A binder for this site on Prefoldin subunit 2 faces a mixed chemical surface. An exposed strand edge offers backbone hydrogen bonds, while beside it, on strands and helices, nonpolar side chains lie among charged ones. The problem is to cover the greasy patches without stripping water from a charge that then finds no partner.

The target sequence: MSSASASQPSGAQAAQQRKQAELQNTYSNYKSTLQQLAQKIGDVETDAEEHKLVLESLTPVPADRKCFRMINGVLVERTVGDVRPSLETNAEGLKKVLDGLVKEYKRVQDEMDSWKTKNNVQVVQQ

The starting design, a 63-residue minibinder: MRTYRVRLSDGPTVEPFLFRSGTIVLVPDDDIDPRQAEQVARFVERRARRGEPVEADVEFEPR

Backbone model:
């Protein structure tokens, strides 16, 4: 049996190497997508919590109490009765956005897990 | 984010609420003169832009 010199991979070895590169790239894309979704979820959670805390602080305040809203250096006189509904609408919108993001995160995670199973992928993470 | 209170030396106490959008809502605990409200608003805005802590009540003496 002649000594084998592996200066070039065979067709089967090249195909295997290409497959492994595709698997690594696909995994990297899943992780990147999940990381981006996690960041958005965290941002929206923070924003929603800020709205919740403000609404809780306003609960005992009379609706006719004067308050002020400032946007870009412009101060506008309001009442608590004017501000509460606006904040409630914003908080509900943020909750809906958050629910959508969490569902998308779960969908992508389930898709990645199914892909790992179909391709017998093992995650090596230090 | 925690809030703080701004105690005016000659007026009501004001609780500012700061949002990630940059919007500020000021809620005084009693009637407030519009000029004092503007002074408090500018104080709170300057403090927020400097990134100063918002975890303790502050005394404010209008100019």
């Amino acid at each position: 049996m002649s000594s084998a010199s592996a200066s070039q991979p065979s067709g089967a070895q090249a195909a295997q190497q290409r497959k492994q590169a595709e698997l690594q790239n696909t995994y990297s894309n899943y992780k990147s997508t999940l990381q981006q979704l996690a960041q958005k979820i965290g941002d929206v959670e923070t924003d929603a919590e800020e709205h919740k805390l403000v609404l809780e602080s306003l609960t005992p305040v009379p609706a006719d109490r004067k308050c002020f809203r400032m946007i870009n250096g412009v101060l506008v006189e309001r009442t608590v009765g004017d501000v509460r509904p606006s904040l409630e609408t914003n908080a509900e919108g943020l909750k809906k956005v958050l629910d959508g993001l969490v569902k998308e995160y779960k969908r992508v995670q389930d898709e990645m897990d199914s892909w790992k199973t179909k391709n017998n992928v093992q995650v090596v993470q230090q | 984010m925690r809030t703080y209170r701004v105690r005016l030396s000659d007026g009501p106490t004001v609780e500012p609420f700061l949002f990630r959008s940059g919007t500020i809502v000021l809620v005084p605990d009693d009637d407030i003169d519009p000029r004092q409200a503007e002074q408090v608003a500018r104080f709170v805005e300057r403090r927020a832009r400097r990134g100063e802590p918002v975890e303790a009540d502050v005394e404010f003496e209008p100019r």

All structures and binding outcomes here were predicted by computation, and none was measured.

At the start, the binder's third strand paired with the target's strand edge, with backbone hydrogen bonds from Ile24 to target Met70 and from Leu26 to target Phe68. From the binder's second strand, Phe17 and Phe19 met the target helix around Val54, and binder Arg20 formed a salt bridge with target Asp43. The binder's helix covered target Phe68, Met70 and Leu75. Every swap was made in the binder, and each round was compared with the baseline, the best design up to that point.

## Round 1

E55Y made essentially no difference in silico. Neither the glutamate nor the tyrosine at this fourth-strand position had a lasting contact with the target, so the new ring apparently had nothing to cover. The starting design remained the baseline.

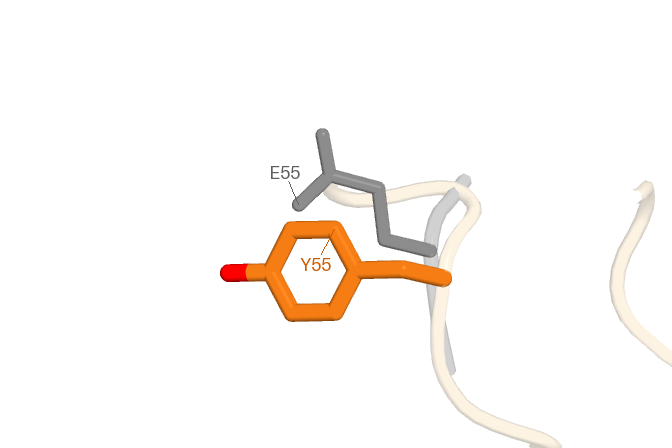
The E55Y swap, with the old side chain gray and the new one orange; target residues, blue in close-ups, are too distant to appear here. These views use one predicted model apiece and draw its polar contacts as dashes; some don't hold up in repeat predictions, and the text doesn't count them.

## Round 2

L18I with A37M was computed to be unfavorable and was dropped. Binder position 18 only grazed target Glu50 either way. In the binder's helix, Met37 lay against target Phe68 as alanine had, and binder Pro28 gained contact with that ring too. The contacts do not explain the decline.

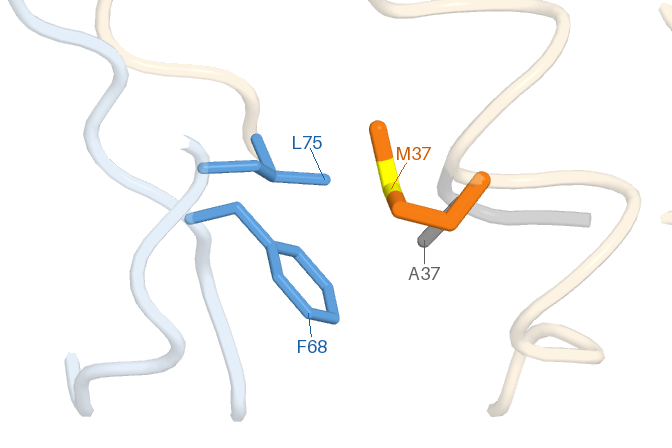
The A37M swap beside target Phe68 and Leu75.

## Round 3

Together, E15D, F19Y, D29Y and E45K were predicted to diminish binding greatly, and the variant could not be placed reliably on the target. In the baseline, Phe19 touched target His51, Val54 and Leu87, Asp29 had a backbone hydrogen bond to target Arg65, Glu45 leaned on target Met70, and Glu15 had no regular partner. No single swap could be blamed, and none was kept.

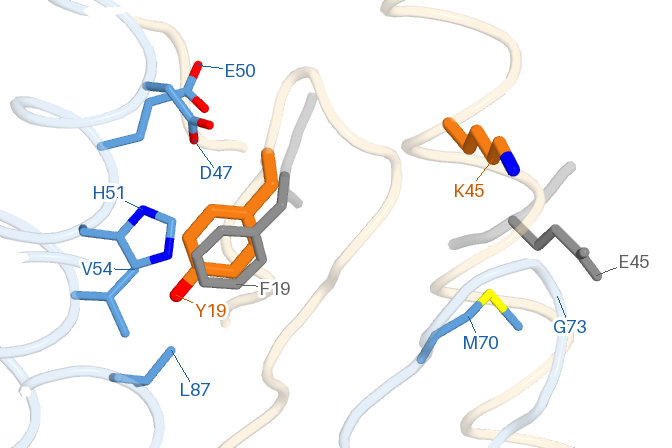
The F19Y and E45K swaps with target His51, Val54, Met70 and Leu87.

## Round 4

T23D with P34L outperformed the baseline in silico, and both were carried forward. On the binder's third strand, Thr23 had only brushed target Arg69, Met70 and Ile71, whereas Asp23 settled against Ile71. In the binder's helix, Leu34 reached target Phe68 and Leu75, where proline had made no lasting contact. Covering that nonpolar pair plausibly helped, though the two swaps were not tested apart.

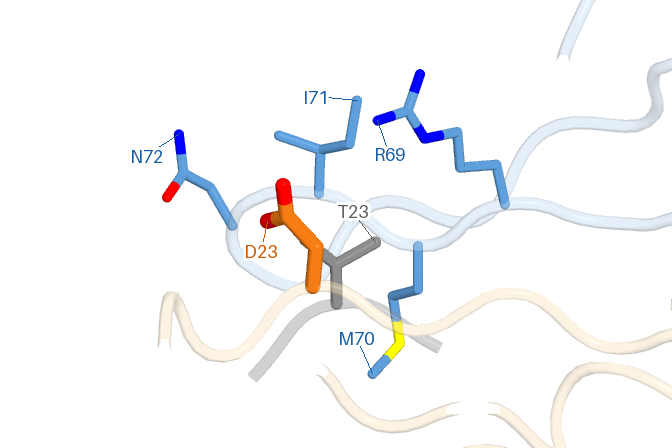
The T23D swap beside target Arg69, Met70, Ile71 and Asn72.

## Round 5

F19H plus V25P was computed to be strongly unfavorable, gave no dependable complex and was discarded. Binder Phe19 had met target His51, Val54 and Leu87, and binder Val25 had met target Arg69 and Val83. Histidine is more polar than phenylalanine, and proline lacks the amide hydrogen used in sheet pairing, so either could have done harm.

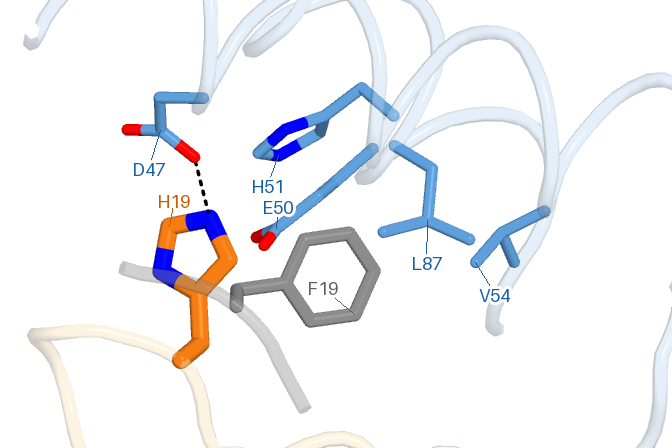
The F19H swap among target Glu50, His51, Val54 and Leu87.

## Round 6

With F17I and L34E, the design underperformed badly in silico, and the baseline stood. Binder Phe17 had rested on target Val54 and Ser57, and binder Leu34 on target Phe68 and Leu75. Separate nonpolar patches were thus altered at once, and without a trustworthy bound model their shares of the loss were unclear.

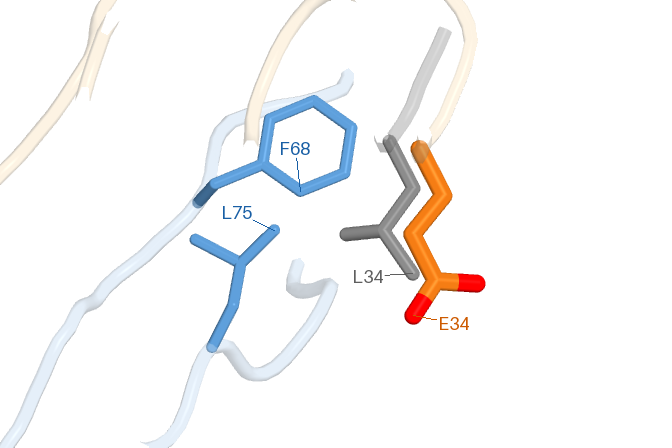
The L34E swap next to target Phe68 and Leu75.

## Round 7

M1W, F19Y, S21A and I24K were predicted to diminish binding sharply, leaving the binder's placement uncertain, and were rejected. Binder Met1 had touched target Leu53, and binder Ser21 had skimmed target Asp47. The other swaps added a hydroxyl to the ring facing target Val54 and put a charge where Ile24 had covered target Met70. The cost of burying polar groups is one possible cause.

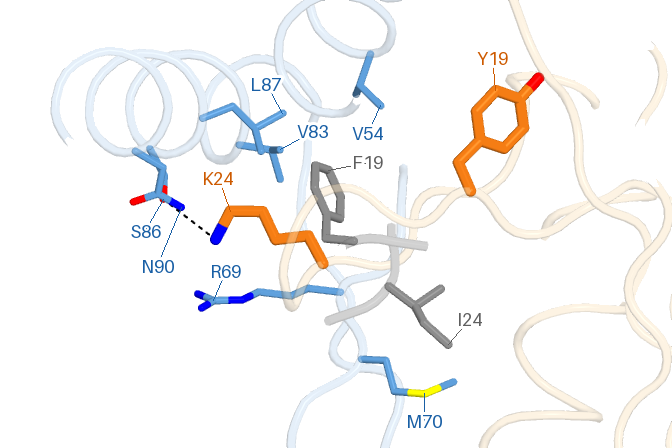
The I24K and F19Y swaps with target Val54, Arg69, Met70 and Leu87.

## Round 8

The set L18M, F19L, R20E and I32K was computed to be highly unfavorable, with no credible docking, and was set aside. Binder Leu18 had hardly reached the target, but Phe19 lost its ring, and a lysine replaced the isoleucine on target Phe68. R20E also reversed the charge that had paired with target Asp43, probably inviting repulsion from this acidic stretch.

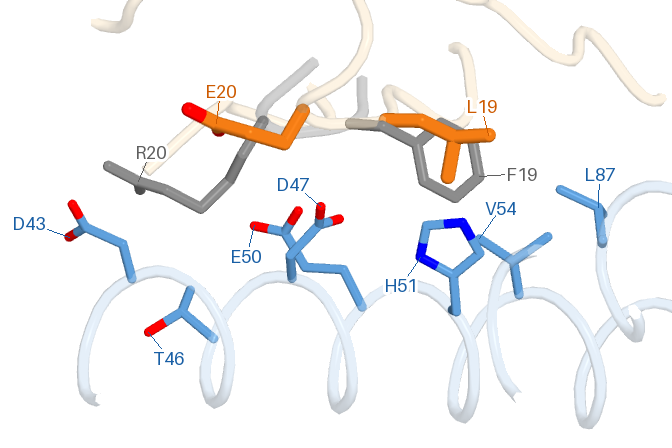
The R20E and F19L swaps near target Asp43, Asp47, Glu50 and Val54.

## Round 9

M1K left predicted binding about level and was not adopted. The methionine had lain against target Leu53, while the lysine only brushed target Glu50 and Leu53. That terminal side-chain contact seemed to be worth little.

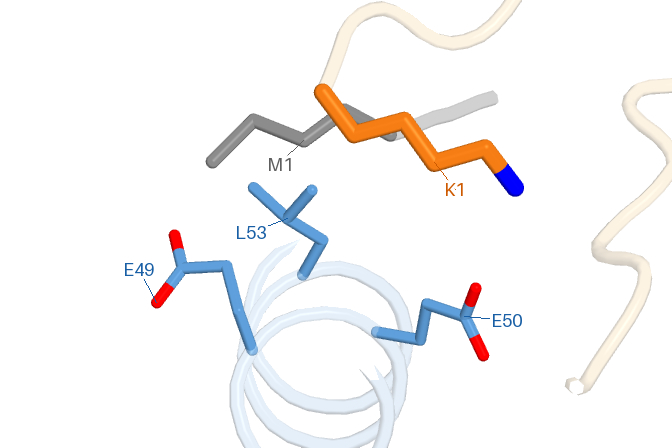
The M1K swap near target Glu49, Glu50 and Leu53.

## Round 10

D23N with I24V underperformed by a wide margin in silico, so neither stayed. Binder Asn23 still touched target Ile71, and Val24 kept both its backbone pairing and its side-chain contact with target Met70. Binder Arg20 lost touch with target Asp47, which hardly explains so large a drop. The missing charge or the smaller side chain may have mattered.

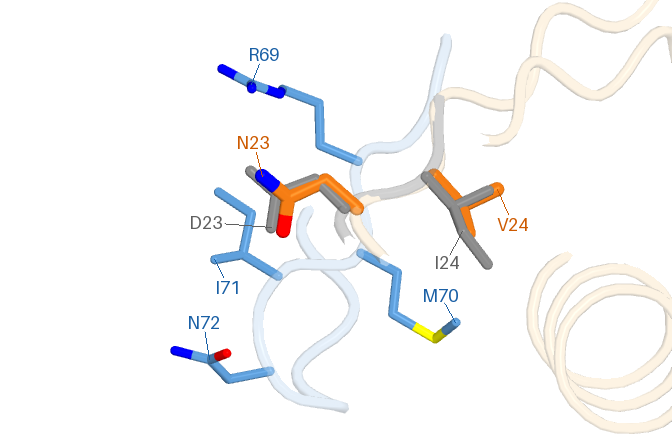
The I24V and D23N swaps along target Arg69, Met70, Ile71 and Asn72.

## Round 11

P16A was predicted to boost binding and entered the baseline. Neither residue had a stable target contact, but the interface shifted. Binder Met1 gained a backbone hydrogen bond to target Glu50, and binder Pro28 met target Lys66. Meanwhile binder Phe19 left target Leu87, and binder Arg20 left target Asp43 and Asp47. Removing a proline from the second strand may have let the sheet seat itself better.

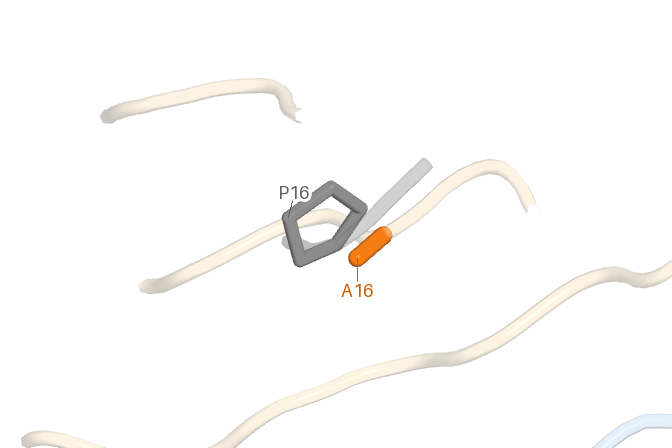
The P16A swap, with no target residue near enough to draw.

## Round 12

P28D was computed to be unfavorable, and the proline stayed. It had made a backbone hydrogen bond to target Arg65 and nestled against target Lys66 and Cys67. Aspartate instead paired its backbone with Lys66, which also gained a salt bridge from binder Asp31 and a backbone hydrogen bond from binder Ile32. These polar links, competing with water, perhaps could not repay the loss of proline's rigidity and fit.

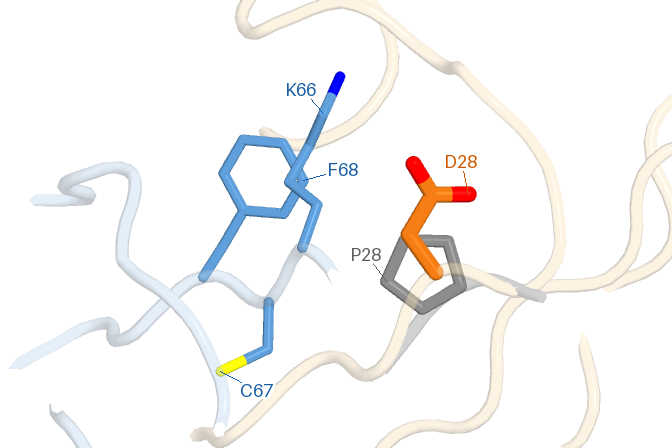
The P28D swap beside target Lys66, Cys67 and Phe68.

## Round 13

Combining M1G, F19Y, L34I and E45R greatly diminished predicted binding, and the baseline held. Binder Gly1 lost methionine's hold on target Glu50 and Val54, while Tyr19, Ile34 and Arg45 kept their predecessors' partners. Binder Arg20 also slipped off Glu50, although binder Asp23 gained a hydrogen bond to the backbone of target Asn72. A looser grip on the helix or a poorly accommodated tyrosine hydroxyl could have contributed.

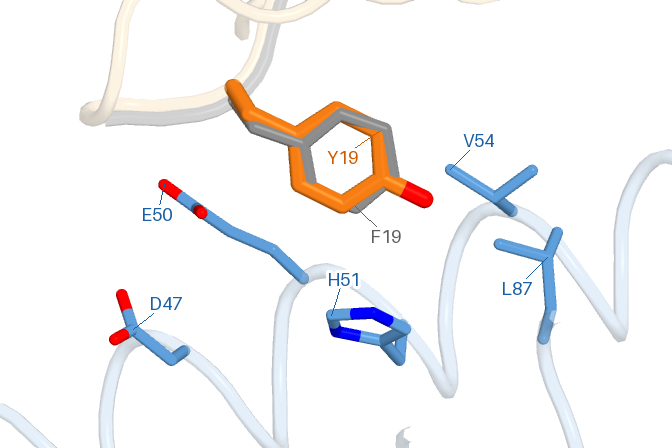
The F19Y swap among target Asp47, Glu50, His51 and Val54.

## Round 14

F19L with D23E was computed to be roughly neutral and was not retained. Binder Leu19 kept target Glu50 but lost His51 and Val54, and binder Met1 also lost Val54. The longer Glu23 stayed on target Ile71 and reached target Arg69 for a salt bridge. A gain on the strand may have offset a loss on the helix.

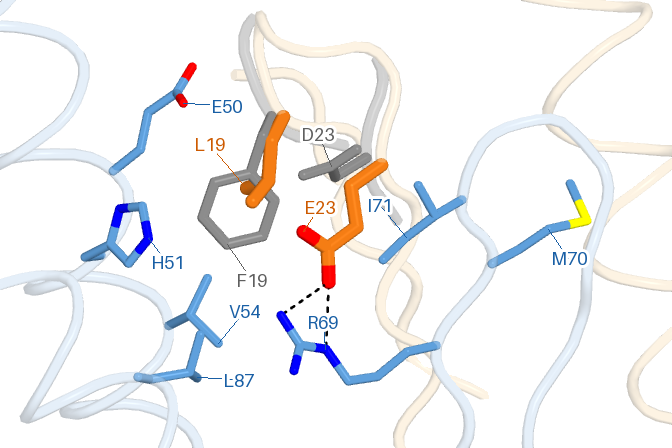
The F19L and D23E swaps with target Glu50, His51, Val54, Arg69 and Ile71.

## Round 15

D31S roughly tied with the baseline in silico and was left out. In its binder loop, Asp31 had only grazed target Lys66, and serine made no lasting contact. So marginal an encounter between charges had probably contributed little.

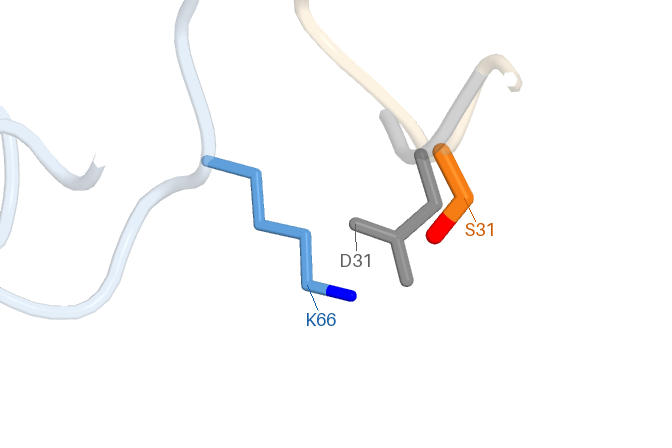
The D31S swap near target Lys66.

## Round 16

T3I, E15N, V25I and D33T were together computed to be favorable and became the new baseline. Binder positions 3 and 15 stayed off the target, and position 33 still only skimmed target Phe68. Val25 by now merely brushed target Phe68 and Arg69, whereas isoleucine, one carbon larger, pressed against target Arg69 and Leu87. Better filling between the target's strand and helix is a reasonable inference, but V25I was not isolated.

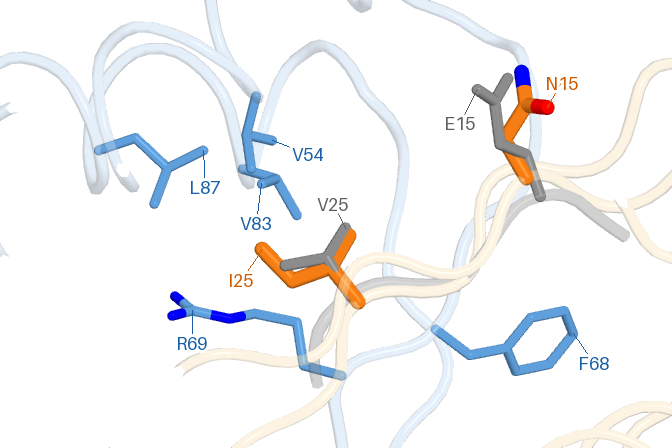
The V25I and E15N swaps with target Val54, Arg69, Val83 and Leu87.

## Round 17

A variant carrying F19K, I25S, L34T and E45F underperformed severely in silico and was abandoned. Binder Lys19 gave up target Glu50, His51 and Val54 and sat near the like charge of target Arg69. Ser25 and Thr34 made only glancing contacts, while Phe45 still touched target Met70. Lost nonpolar coverage and repulsion probably acted together.

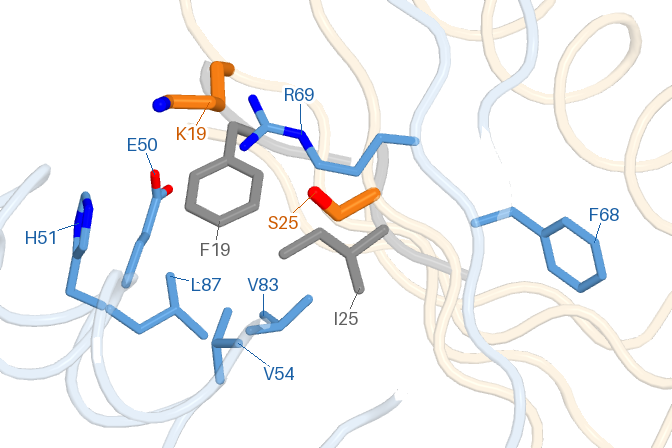
The I25S and F19K swaps among target Glu50, Val54, Arg69 and Leu87.

## Round 18

D10G, D23S, T33D and L34E left predicted binding about unchanged, and the baseline stayed. Binder position 10 remained off the target, position 33 remained marginal, and Ser23 kept target Ile71. Glu34 only grazed target Phe68 and Leu75, and binder Glu45 lost target Met70. In this setting, at least, neither Leu34 nor the charge of Asp23 appeared essential.

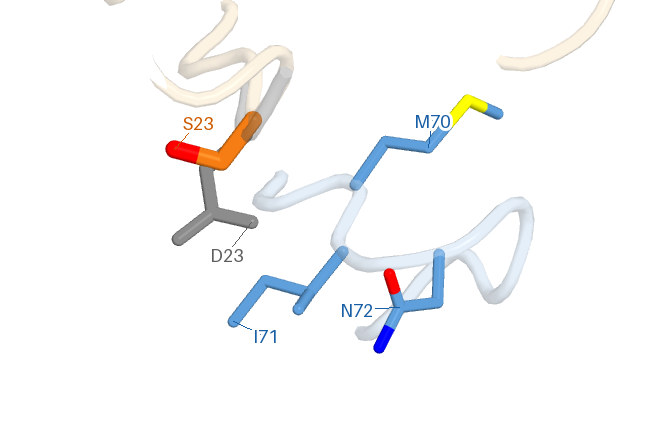
The D23S swap beside target Met70, Ile71 and Asn72.

## Round 19

On its own, F19L was predicted to diminish binding and was not kept. Leucine again held target Glu50 but lost His51 and Val54. Binder Met1 also left target Val54, and binder Ile25 left target Arg69. The broad aromatic ring therefore seemed both to cover the helix and to support neighboring contacts.

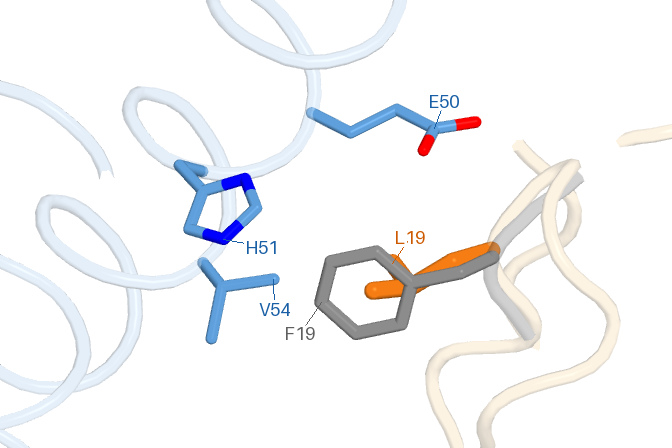
The F19L swap against target Glu50, His51 and Val54.

## What the target favored

The best design came from round 16 and far outperformed the start in silico. It carried T3I, E15N, P16A, T23D, V25I, D33T and P34L.

Its sequence: MRIYRVRLSDGPTVNAFLFRSGDIILVPDDDITLRQAEQVARFVERRARRGEPVEADVEFEPR

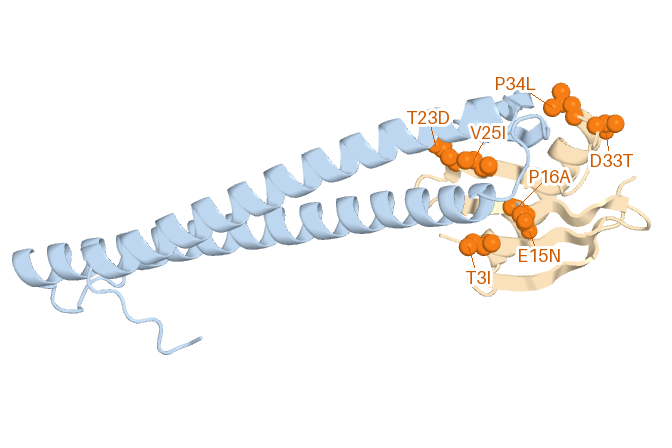
The whole final complex, with the target pale blue, the binder pale orange and side chains that differ from the start as orange spheres.

The predictions favored a binder strand paired through Ile24 and Leu26 with target Met70 and Phe68. Along it, the preferred side chains were mostly nonpolar: Ile25 toward target Arg69 and Leu87, Val27 toward target Leu58 and Val61, and proline rather than aspartate at 28. Against the target helix around Val54, the best design kept Phe17 and Phe19, supported by Met1 and Arg20 at target Glu50, and nearby position 16 did better as alanine than as proline.

Other binder positions seemed more forgiving. Aspartate, glutamate and serine at 23 all met target Ile71 in designs that held their ground, and Leu34 covered target Phe68 and Leu75 without appearing indispensable. The predictions argued against shrinking Phe19 and, less certainly because the swaps came in groups, against polar residues at 19, an acid at 20, lysine at 24, proline or serine at 25, and Asn23 combined with Val24.